# Editing a minibinder against the ABC transporter subunit UgpC

The target is UgpC, the ATP-binding protein of an sn-glycerol-3-phosphate ABC transporter from Pseudomonadota.

Target sequence: MSQVTLSNAVKRYGAVEVLHGIDLEIAANKLTVLLGPSGCGKSTLLRMIAGLEDISDGDLRIGDRLVNDVDPSRRGCAMVFQNYALYPHQTVFKNMAFPLKMKGTPKSEIELKVRETAKVLELEPLLDRLPRDLSGGQRQRVAMGRAMIRNPEVFLFDEPLSNLDAELRVKMRLEIARLQKELGATMIFVTHDQVEAMTLADQVVIMNGGHVQQVGAPLDIYNHPANRFVAGFIGSPSMNFLPFESVRNAENAAVVRLEGGLEIALDRVVPDTARTLGVRPEHVSVGGRNLTIPEDQFTTLGAEHLGDRAYHYVRLPFGDITILQAEGQALPQTGALSLGLNADRVHFFDADGLALGQASDQTTGTT

Starting minibinder, 81 residues: MTDKELKEKFRELAREMNEEQEEMKQIAKQMRLDGMPPKDAAMFIELYFALWEKHNGNVTDDKFIKFFNKFDKIVEELKKQ

The predicted pose of the binder on its target:
Amino acid sequence: MSQVTLSNAVKRYGAVEVLHGIDLEIAANKLTVLLGPSGCGKSTLLRMIAGLEDISDGDLRIGDRLVNDVDPSRRGCAMVFQNYALYPHQTVFKNMAFPLKMKGTPKSEIELKVRETAKVLELEPLLDRLPRDLSGGQRQRVAMGRAMIRNPEVFLFDEPLSNLDAELRVKMRLEIARLQKELGATMIFVTHDQVEAMTLADQVVIMNGGHVQQVGAPLDIYNHPANRFVAGFIGSPSMNFLPFESVRNAENAAVVRLEGGLEIALDRVVPDTARTLGVRPEHVSVGGRNLTIPEDQFTTLGAEHLGDRAYHYVRLPFGDITILQAEGQALPQTGALSLGLNADRVHFFDADGLALGQASDQTTGTT
Amino acid sequence: MTDKELKEKFRELAREMNEEQEEMKQIAKQMRLDGMPPKDAAMFIELYFALWEKHNGNVTDDKFIKFFNKFDKIVEELKKQ
Repeated sequence: MSQVTLSNAVKRYGAVEVLHGIDLEIAANKLTVLLGPSGCGKSTLLRMIAGLEDISDGDLRIGDRLVNDVDPSRRGCAMVFQNYALYPHQTVFKNMAFPLKMKGTPKSEIELKVRETAKVLELEPLLDRLPRDLSGGQRQRVAMGRAMIRNPEVFLFDEPLSNLDAELRVKMRLEIARLQKELGATMIFVTHDQVEAMTLADQVVIMNGGHVQQVGAPLDIYNHPANRFVAGFIGSPSMNFLPFESVRNAENAAVVRLEGGLEIALDRVVPDTARTLGVRPEHVSVGGRNLTIPEDQFTTLGAEHLGDRAYHYVRLPFGDITILQAEGQALPQTGALSLGLNADRVHFFDADGLALGQASDQTTGTT
Repeated sequence: MTDKELKEKFRELAREMNEEQEEMKQIAKQMRLDGMPPKDAAMFIELYFALWEKHNGNVTDDKFIKFFNKFDKIVEELKKQ
């Protein structure tokens, strides 16, 4: 299976530029997830690779082959659409066989290939059924079988799990991951769901505004976000951002002054160019001594209870924050709110939103 | 029709379709990926829009299946010639 390379890839719809000269290498034999907000260009990029959208400038290569002007059917791509795009009048067998039929493959060869693929996907007992007689997960397997039967260089998934319930999503994620490893396949997976990205991917590509923001393994992006956008986008709820006006550094310690006269004490030196402190809700503790907020400077906005834990939302003079607590633990209803921050879990960003103290050490993805 | 002409006609039809037609748009894209000849794909698009217009945008599953079966027969007859 082949790598995919984009060199200064541009996409325009009339006067509107959607992709702004993307440089990206998608590794062969890996599951790569494209992740980002609506309108970031991730589906456009996937469809450009497939040949369903024309590239406006730059180069697109699958392996060593330039495919800019190659028809979708000849690029060696197979795609699984969000709604699976099964032919509703055709059986499972015929849906899986269709690409081979269009190539003029002999019936006996089609029979062998379809049954072999169906065995891998546990579809053998369903071959004579129509798509309307299948569950959502079974329909996904049929779409996957149709894709596999072409022996593609690259599998392309366009939000394939978005229409499934939560339990089936977990099962189908595991099946895709197992199949990727069994085939040694190159897979590109588009989703807006970060749980899918963090659990499926060998590599994640974070996109925003038609640009690549960061490339890396899921945990590397979570632990070492390259900028404020990535830091806020990865993790749910979003990272807390505490803008500060000044800092006083001492030997191995600092005091950061926030708006409203609030101060954070840290057991580390803070970079001089830092303008924002970031800390994830799960890395804030109640009862610690790093930040004390007077009773008249916060309002508890509410909580989301998840059974074993709860997210508490608190309004501060400079903005709202989220704090994760074990179930049954409440924030103070009266008195000051005292918070602990682990210095190893705190992030700093400059005025432009770039991460500090991490850019040169943690950049494993290049663009 | 050339592949470029078919791609442009497909885009024009997709721009005219609303969100209720997303399944048909994806099936047509799948036909391109699966290697359906451009002439047949163009005929499919034209016949589908005729069906869609006839039923005021309300194409039920049964009408859709009948359309697909009819389209397949037309394609098979054309290949005999």

The site consists largely of target loops. L52, F81, A85, Y87 and P88 offer nonpolar surface, while N83, H89 and R146 offer hydrogen bonds. Binder helix 2 lies across F81 and Y87, using side chains from Q26 to D34, and binder helix 4 covers P88 and H89.

None of these binders has been made or assayed, so every structure and outcome is a prediction. Each mutant is built on the running best and compared with it.

## Mutant 1: R32E

R32E scores level with the starting design, which remains the running best. In helix 2, arginine only grazes target G51, L52, P72 and S73, and glutamate grazes the last two. Such loose contact may explain why reversing the charge is tolerated, although binder Q26 and Q30 lose hydrogen bonds.

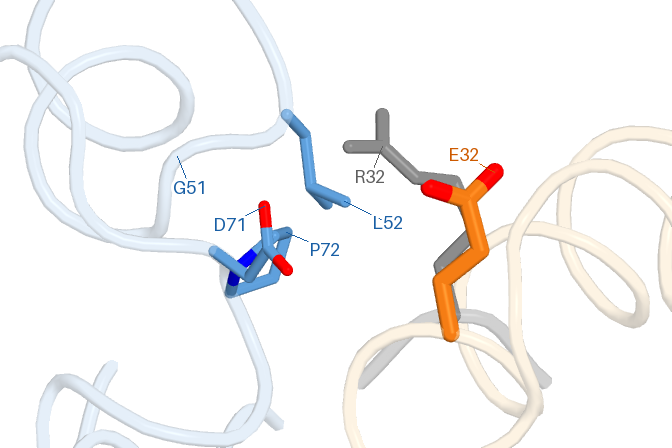
R32E near target G51, L52, D71 and P72, with the old side chain gray, the new one orange and target residues blue. These views use one predicted model apiece and draw its polar contacts as dashes; the text goes by what most predictions agree on, which may be fewer bonds.

## Mutant 2: K7R and E76G

Together, K7R and E76G make no appreciable difference, and neither is kept. Position 7, in helix 1, has no lasting target contact with either side chain. Glycine at 76, in helix 4, removes a salt bridge to target K101, so that ion pair appears dispensable.

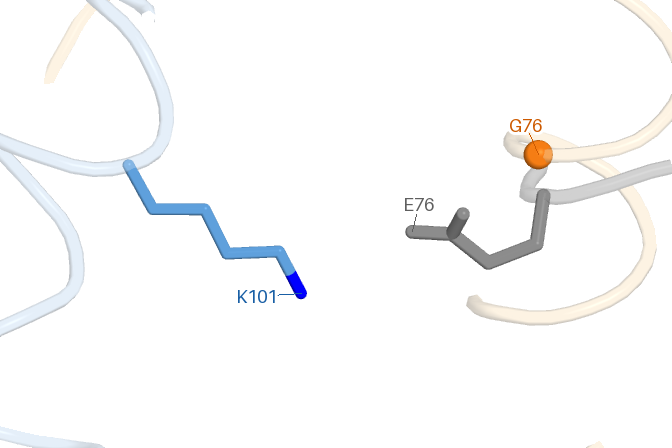
E76G beside target K101.

## Mutant 3: I27M and F68M

The mutant carrying I27M and F68M scores above the start and becomes the running best. In helix 2, residue 27 shifts from target A85 and Y87 to Y87 and P88. In helix 4, residue 68 keeps target H89 but leaves P88. Elsewhere, binder R32 gains a salt bridge to target D71, while Q26 loses its hydrogen bond and E76 its salt bridge. Flexible methionines may let the helices settle differently, but this comparison cannot separate the edits.

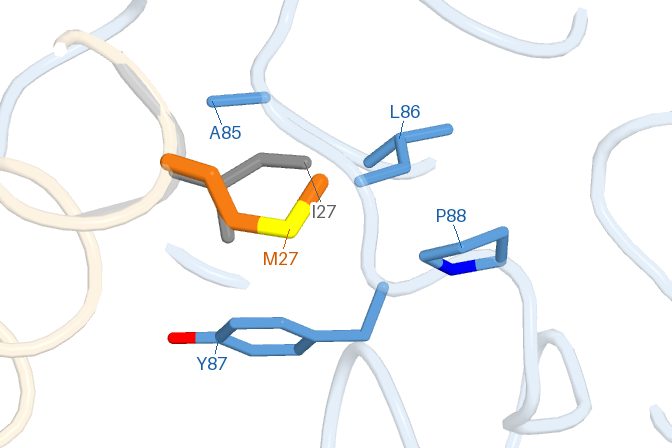
I27M against target A85, L86, Y87 and P88.

## Mutant 4: I65N and M68H

Combining I65N with M68H is expected to hurt greatly, and both are discarded. The original helix 4 residues rest against target H89, whereas the mutant cannot be placed reliably on the target. Making both side chains polar plausibly spoils a hydrophobic patch.

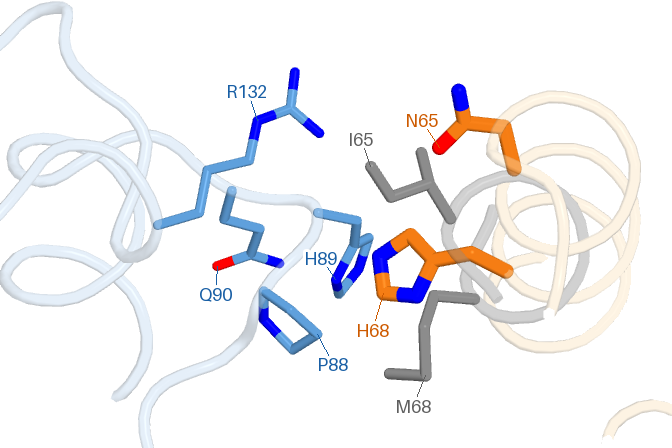
I65N and M68H, overlaid on the earlier pose, near target P88, H89, Q90 and R132.

## Mutant 5: Q26Y and M31W

With Q26Y and M31W, the design scores below the running best and is set aside. Both helix 2 positions gain contacts: residue 26 adds target N83 to F81, and residue 31 adds F98 to Y87. Binder R32, however, trades its salt bridge with target D71 for contacts with G51 and L52. The larger rings may displace the helix, so added contact need not mean a better fit.

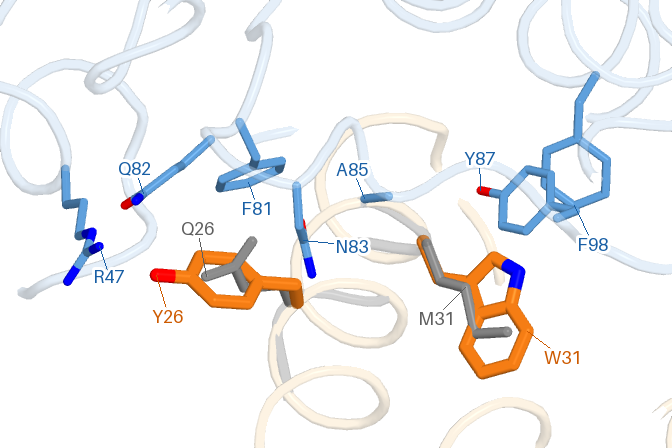
Q26Y and M31W among target F81, N83, Y87 and F98.

## Mutant 6: D61E

D61E is expected to help and is carried forward. Aspartate at this helix 4 position has no persistent target contact, while glutamate, one methylene longer, just reaches target R132. Bringing opposite charges closer may contribute, though so faint a contact is an incomplete explanation.

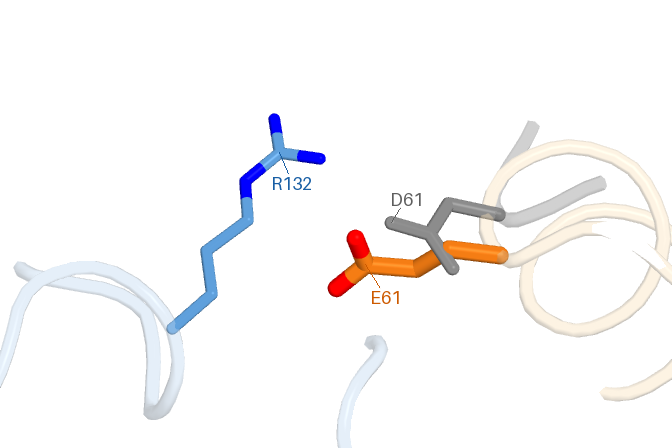
D61E beside target R132.

## Mutant 7: Q26H and G35T

The pair Q26H and G35T scores far below the running best and is dropped. Beforehand, binder Q26 lies against target F81, and G35, in the loop after helix 2, brushes S73 and M102. The mutant has no dependable binding pose. Histidine may fit poorly, or branched threonine may strain a turn suited to glycine.

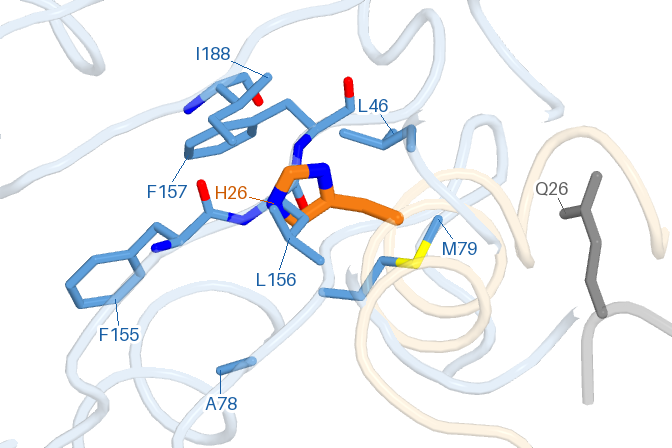
Q26H, overlaid on the earlier pose, with target residues including L46, M79, F155 and F157.

## Mutant 8: M27I

M27I scores above the running best and replaces it. Methionine, by now touching target A85, L86 and Y87, gives way to the original isoleucine on A85 and Y87. Helix 1 also engages: binder K7 pairs with target D71, and R11 hydrogen-bonds to the G51 backbone, although E8 approaches the similarly charged target D54. Binder Q30 loses its hydrogen bond to target R146. This reversal suggests that F68M supplies the gain in mutant 3.

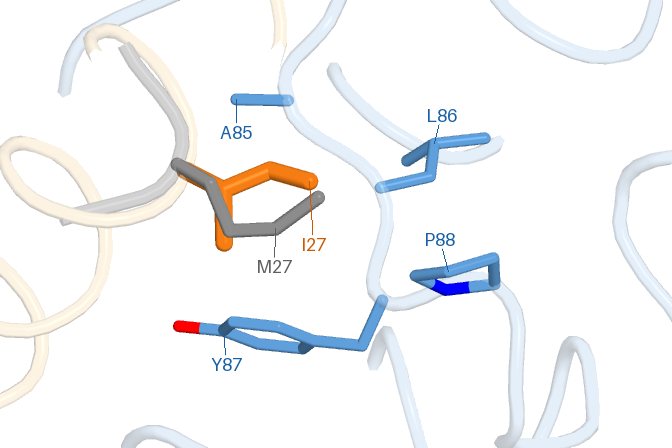
M27I against target A85, L86, Y87 and P88.

## Mutant 9: R32T and D72L

R32T with D72L is expected to hurt severely, so the running best stands. The edits remove the groups behind two polar links, the salt bridge from binder R32 to target D71 and the hydrogen bond from D72, in helix 4, to target H89. No reliable pose emerges, and either loss could be responsible.

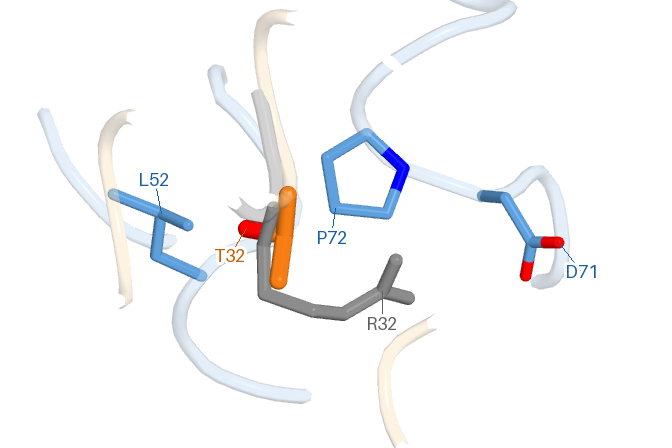
R32T near target L52, D71 and P72.

## Mutant 10: I65Q

I65Q scores far below the running best and is rejected. Isoleucine in helix 4 covers target P88 and H89, but glutamine retains only H89. The recent helix 1 contacts disappear, and a new salt bridge from binder E61 to target R132 does not compensate. Position 65 appears to need a hydrophobic side chain, consistent with mutant 4.

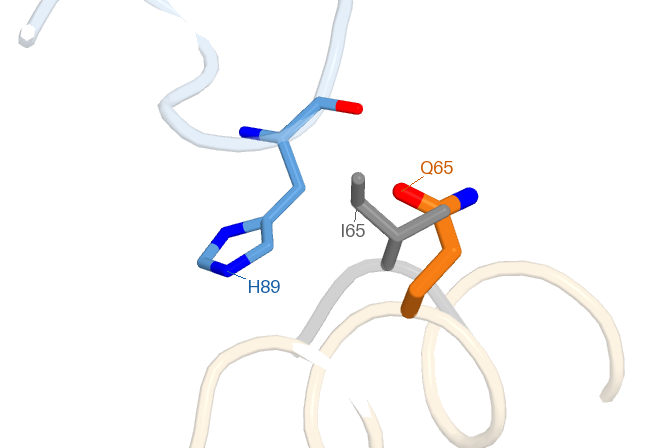
I65Q beside target H89, with the old binder overlaid on the new pose.

## Mutant 11: D34W

D34W is expected to hurt badly and is not kept. At the end of helix 2, aspartate hydrogen-bonds to target Y87 and sits against F98 and P99. With tryptophan, the binder's placement becomes uncertain. The indole cannot accept that hydrogen bond and is probably too large for the space.

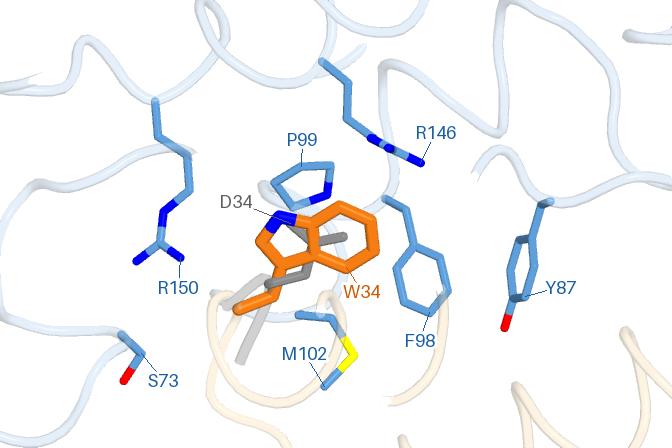
D34W among target Y87, F98, P99, R146 and R150.

## Mutant 12: Q26R

Q26R scores below the running best, which is retained. Glutamine in helix 2 now touches target F81 and N83 and hydrogen-bonds to the N83 backbone. Arginine keeps only F81; helix 1 contacts are again lost as binder E61 pairs with target R132. Glutamine's size and neutral amide seem to suit this loop, in keeping with the mutants containing tyrosine or histidine here.

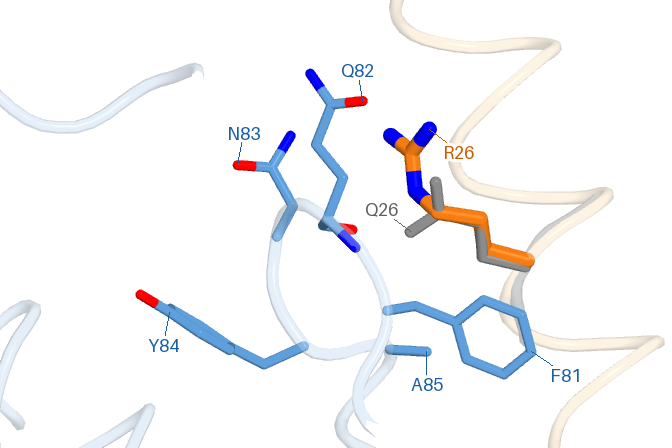
Q26R along the target loop from F81 to A85.

## Mutant 13: R32H and D34T

Introducing R32H and D34T gives a mutant that scores far below the running best and goes no further. These helix 2 positions previously supply the salt bridge to target D71 and the hydrogen bond to Y87; afterwards, no trustworthy pose is found. Losing D34 may matter, as in mutant 11, but its share is unresolved.

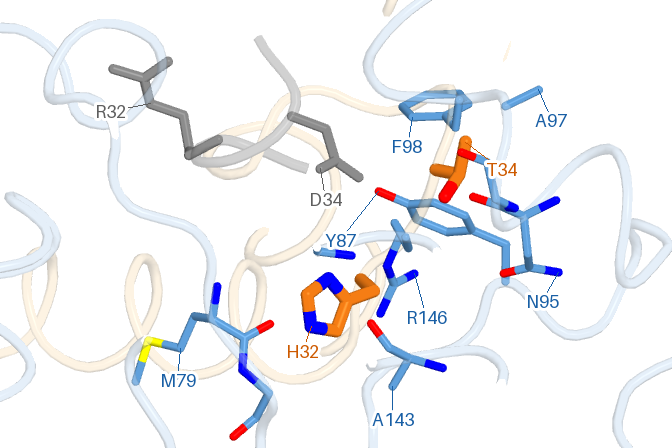
D34T and R32H, overlaid on the earlier pose, with target residues including M79, Y87, F98 and R146.

## Mutant 14: E8R and P38Y

E8R and P38Y together are expected to help, and both join the running best. In helix 1, arginine makes no stable target contact but removes a negative charge near target D54. In helix 3, tyrosine lightly touches target D71 and P72, where proline has no regular partner. Binder K7 switches from target D71 to D54, E23 meets N83, and Q30 regains its hydrogen bond to R146. Relief of repulsion is a plausible cause, although neither edit is tested alone.

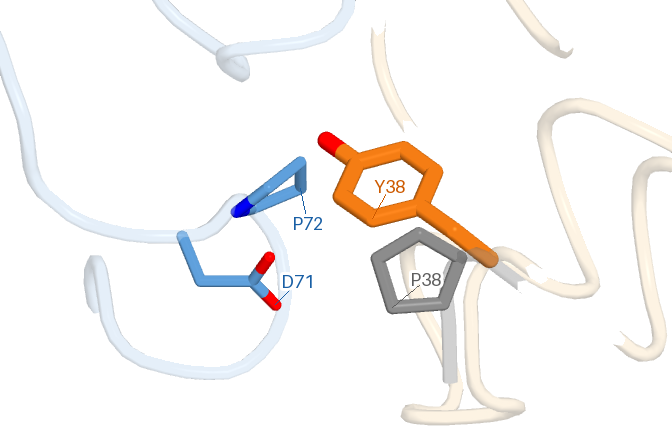
P38Y near target D71 and P72.

## Mutant 15: E23T and R32N

E23T plus R32N scores below the running best, and neither is adopted. Both shorten helix 2 side chains. Residue 23 goes from resting on target N83 to skimming it, and residue 32 exchanges the D71 salt bridge for glancing contact with P72 and S73. Target R146 loses its hydrogen bond with binder Q30 and pairs with D34. Lost reach may explain the decline.

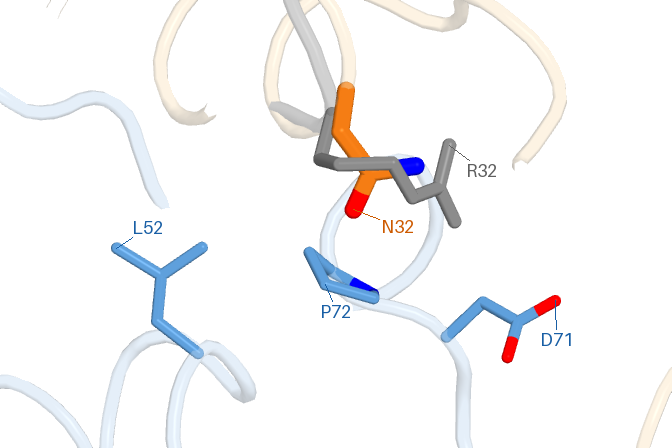
R32N near target L52, D71 and P72.

## Mutant 16: E23N

E23N scores about the same as the running best, which stays unchanged. Asparagine loosens the helix 2 contact with target N83, and binder R11 no longer rests on target E53. Both contacts seem minor, which points tentatively to R32N as the costlier edit in mutant 15.

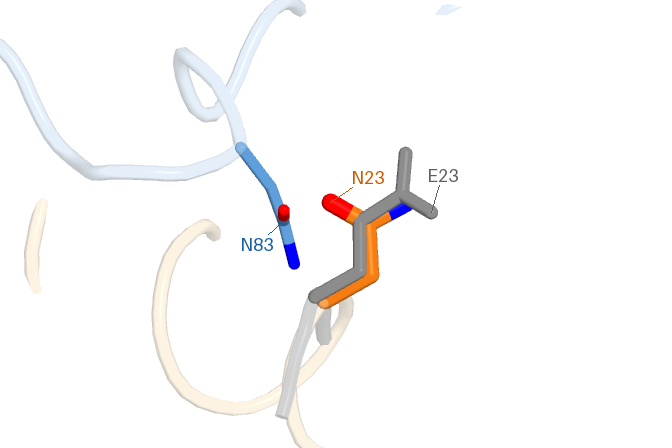
E23N beside target N83.

## The best design and what the target favors

Mutant 14 is the best overall. It carries E8R, P38Y, D61E and F68M and scores far above the start, with a confidently predicted interface.

Final sequence: MTDKELKRKFRELAREMNEEQEEMKQIAKQMRLDGMPYKDAAMFIELYFALWEKHNGNVTEDKFIKFMNKFDKIVEELKKQ

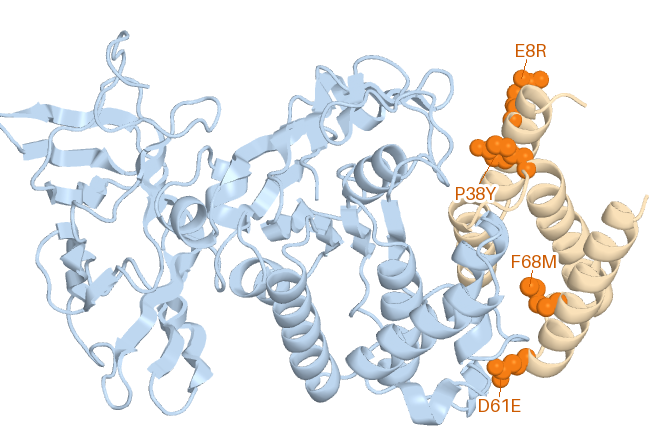
The final complex, with the target pale blue, the binder pale orange and side chains that differ from the start as orange spheres.

The predictions favor an interface carried by binder helices 2 and 4. On helix 2, hydrophobic I27, M31 and L33 cover the target surface formed by L52, M79, F81, A85 and Y87. Polar Q26, Q30 and D34 hydrogen-bond to target N83, R146 and Y87, respectively. A long, positive side chain at 32 appears useful once it reaches target D71.

On helix 4, the favored arrangement places nonpolar F64, I65 and M68 over target P88 and H89, with D72 hydrogen-bonding to H89 and acidic E61 and D62 beside target R132. Helix 1 presents positive K7 and R11 to target D54.

The clearest predicted penalties come from a polar residue at binder position 65, tryptophan at 34 and arginine at 26. On the weaker evidence of paired edits, the predictions also discourage rings at 26 and a negative charge facing target D54.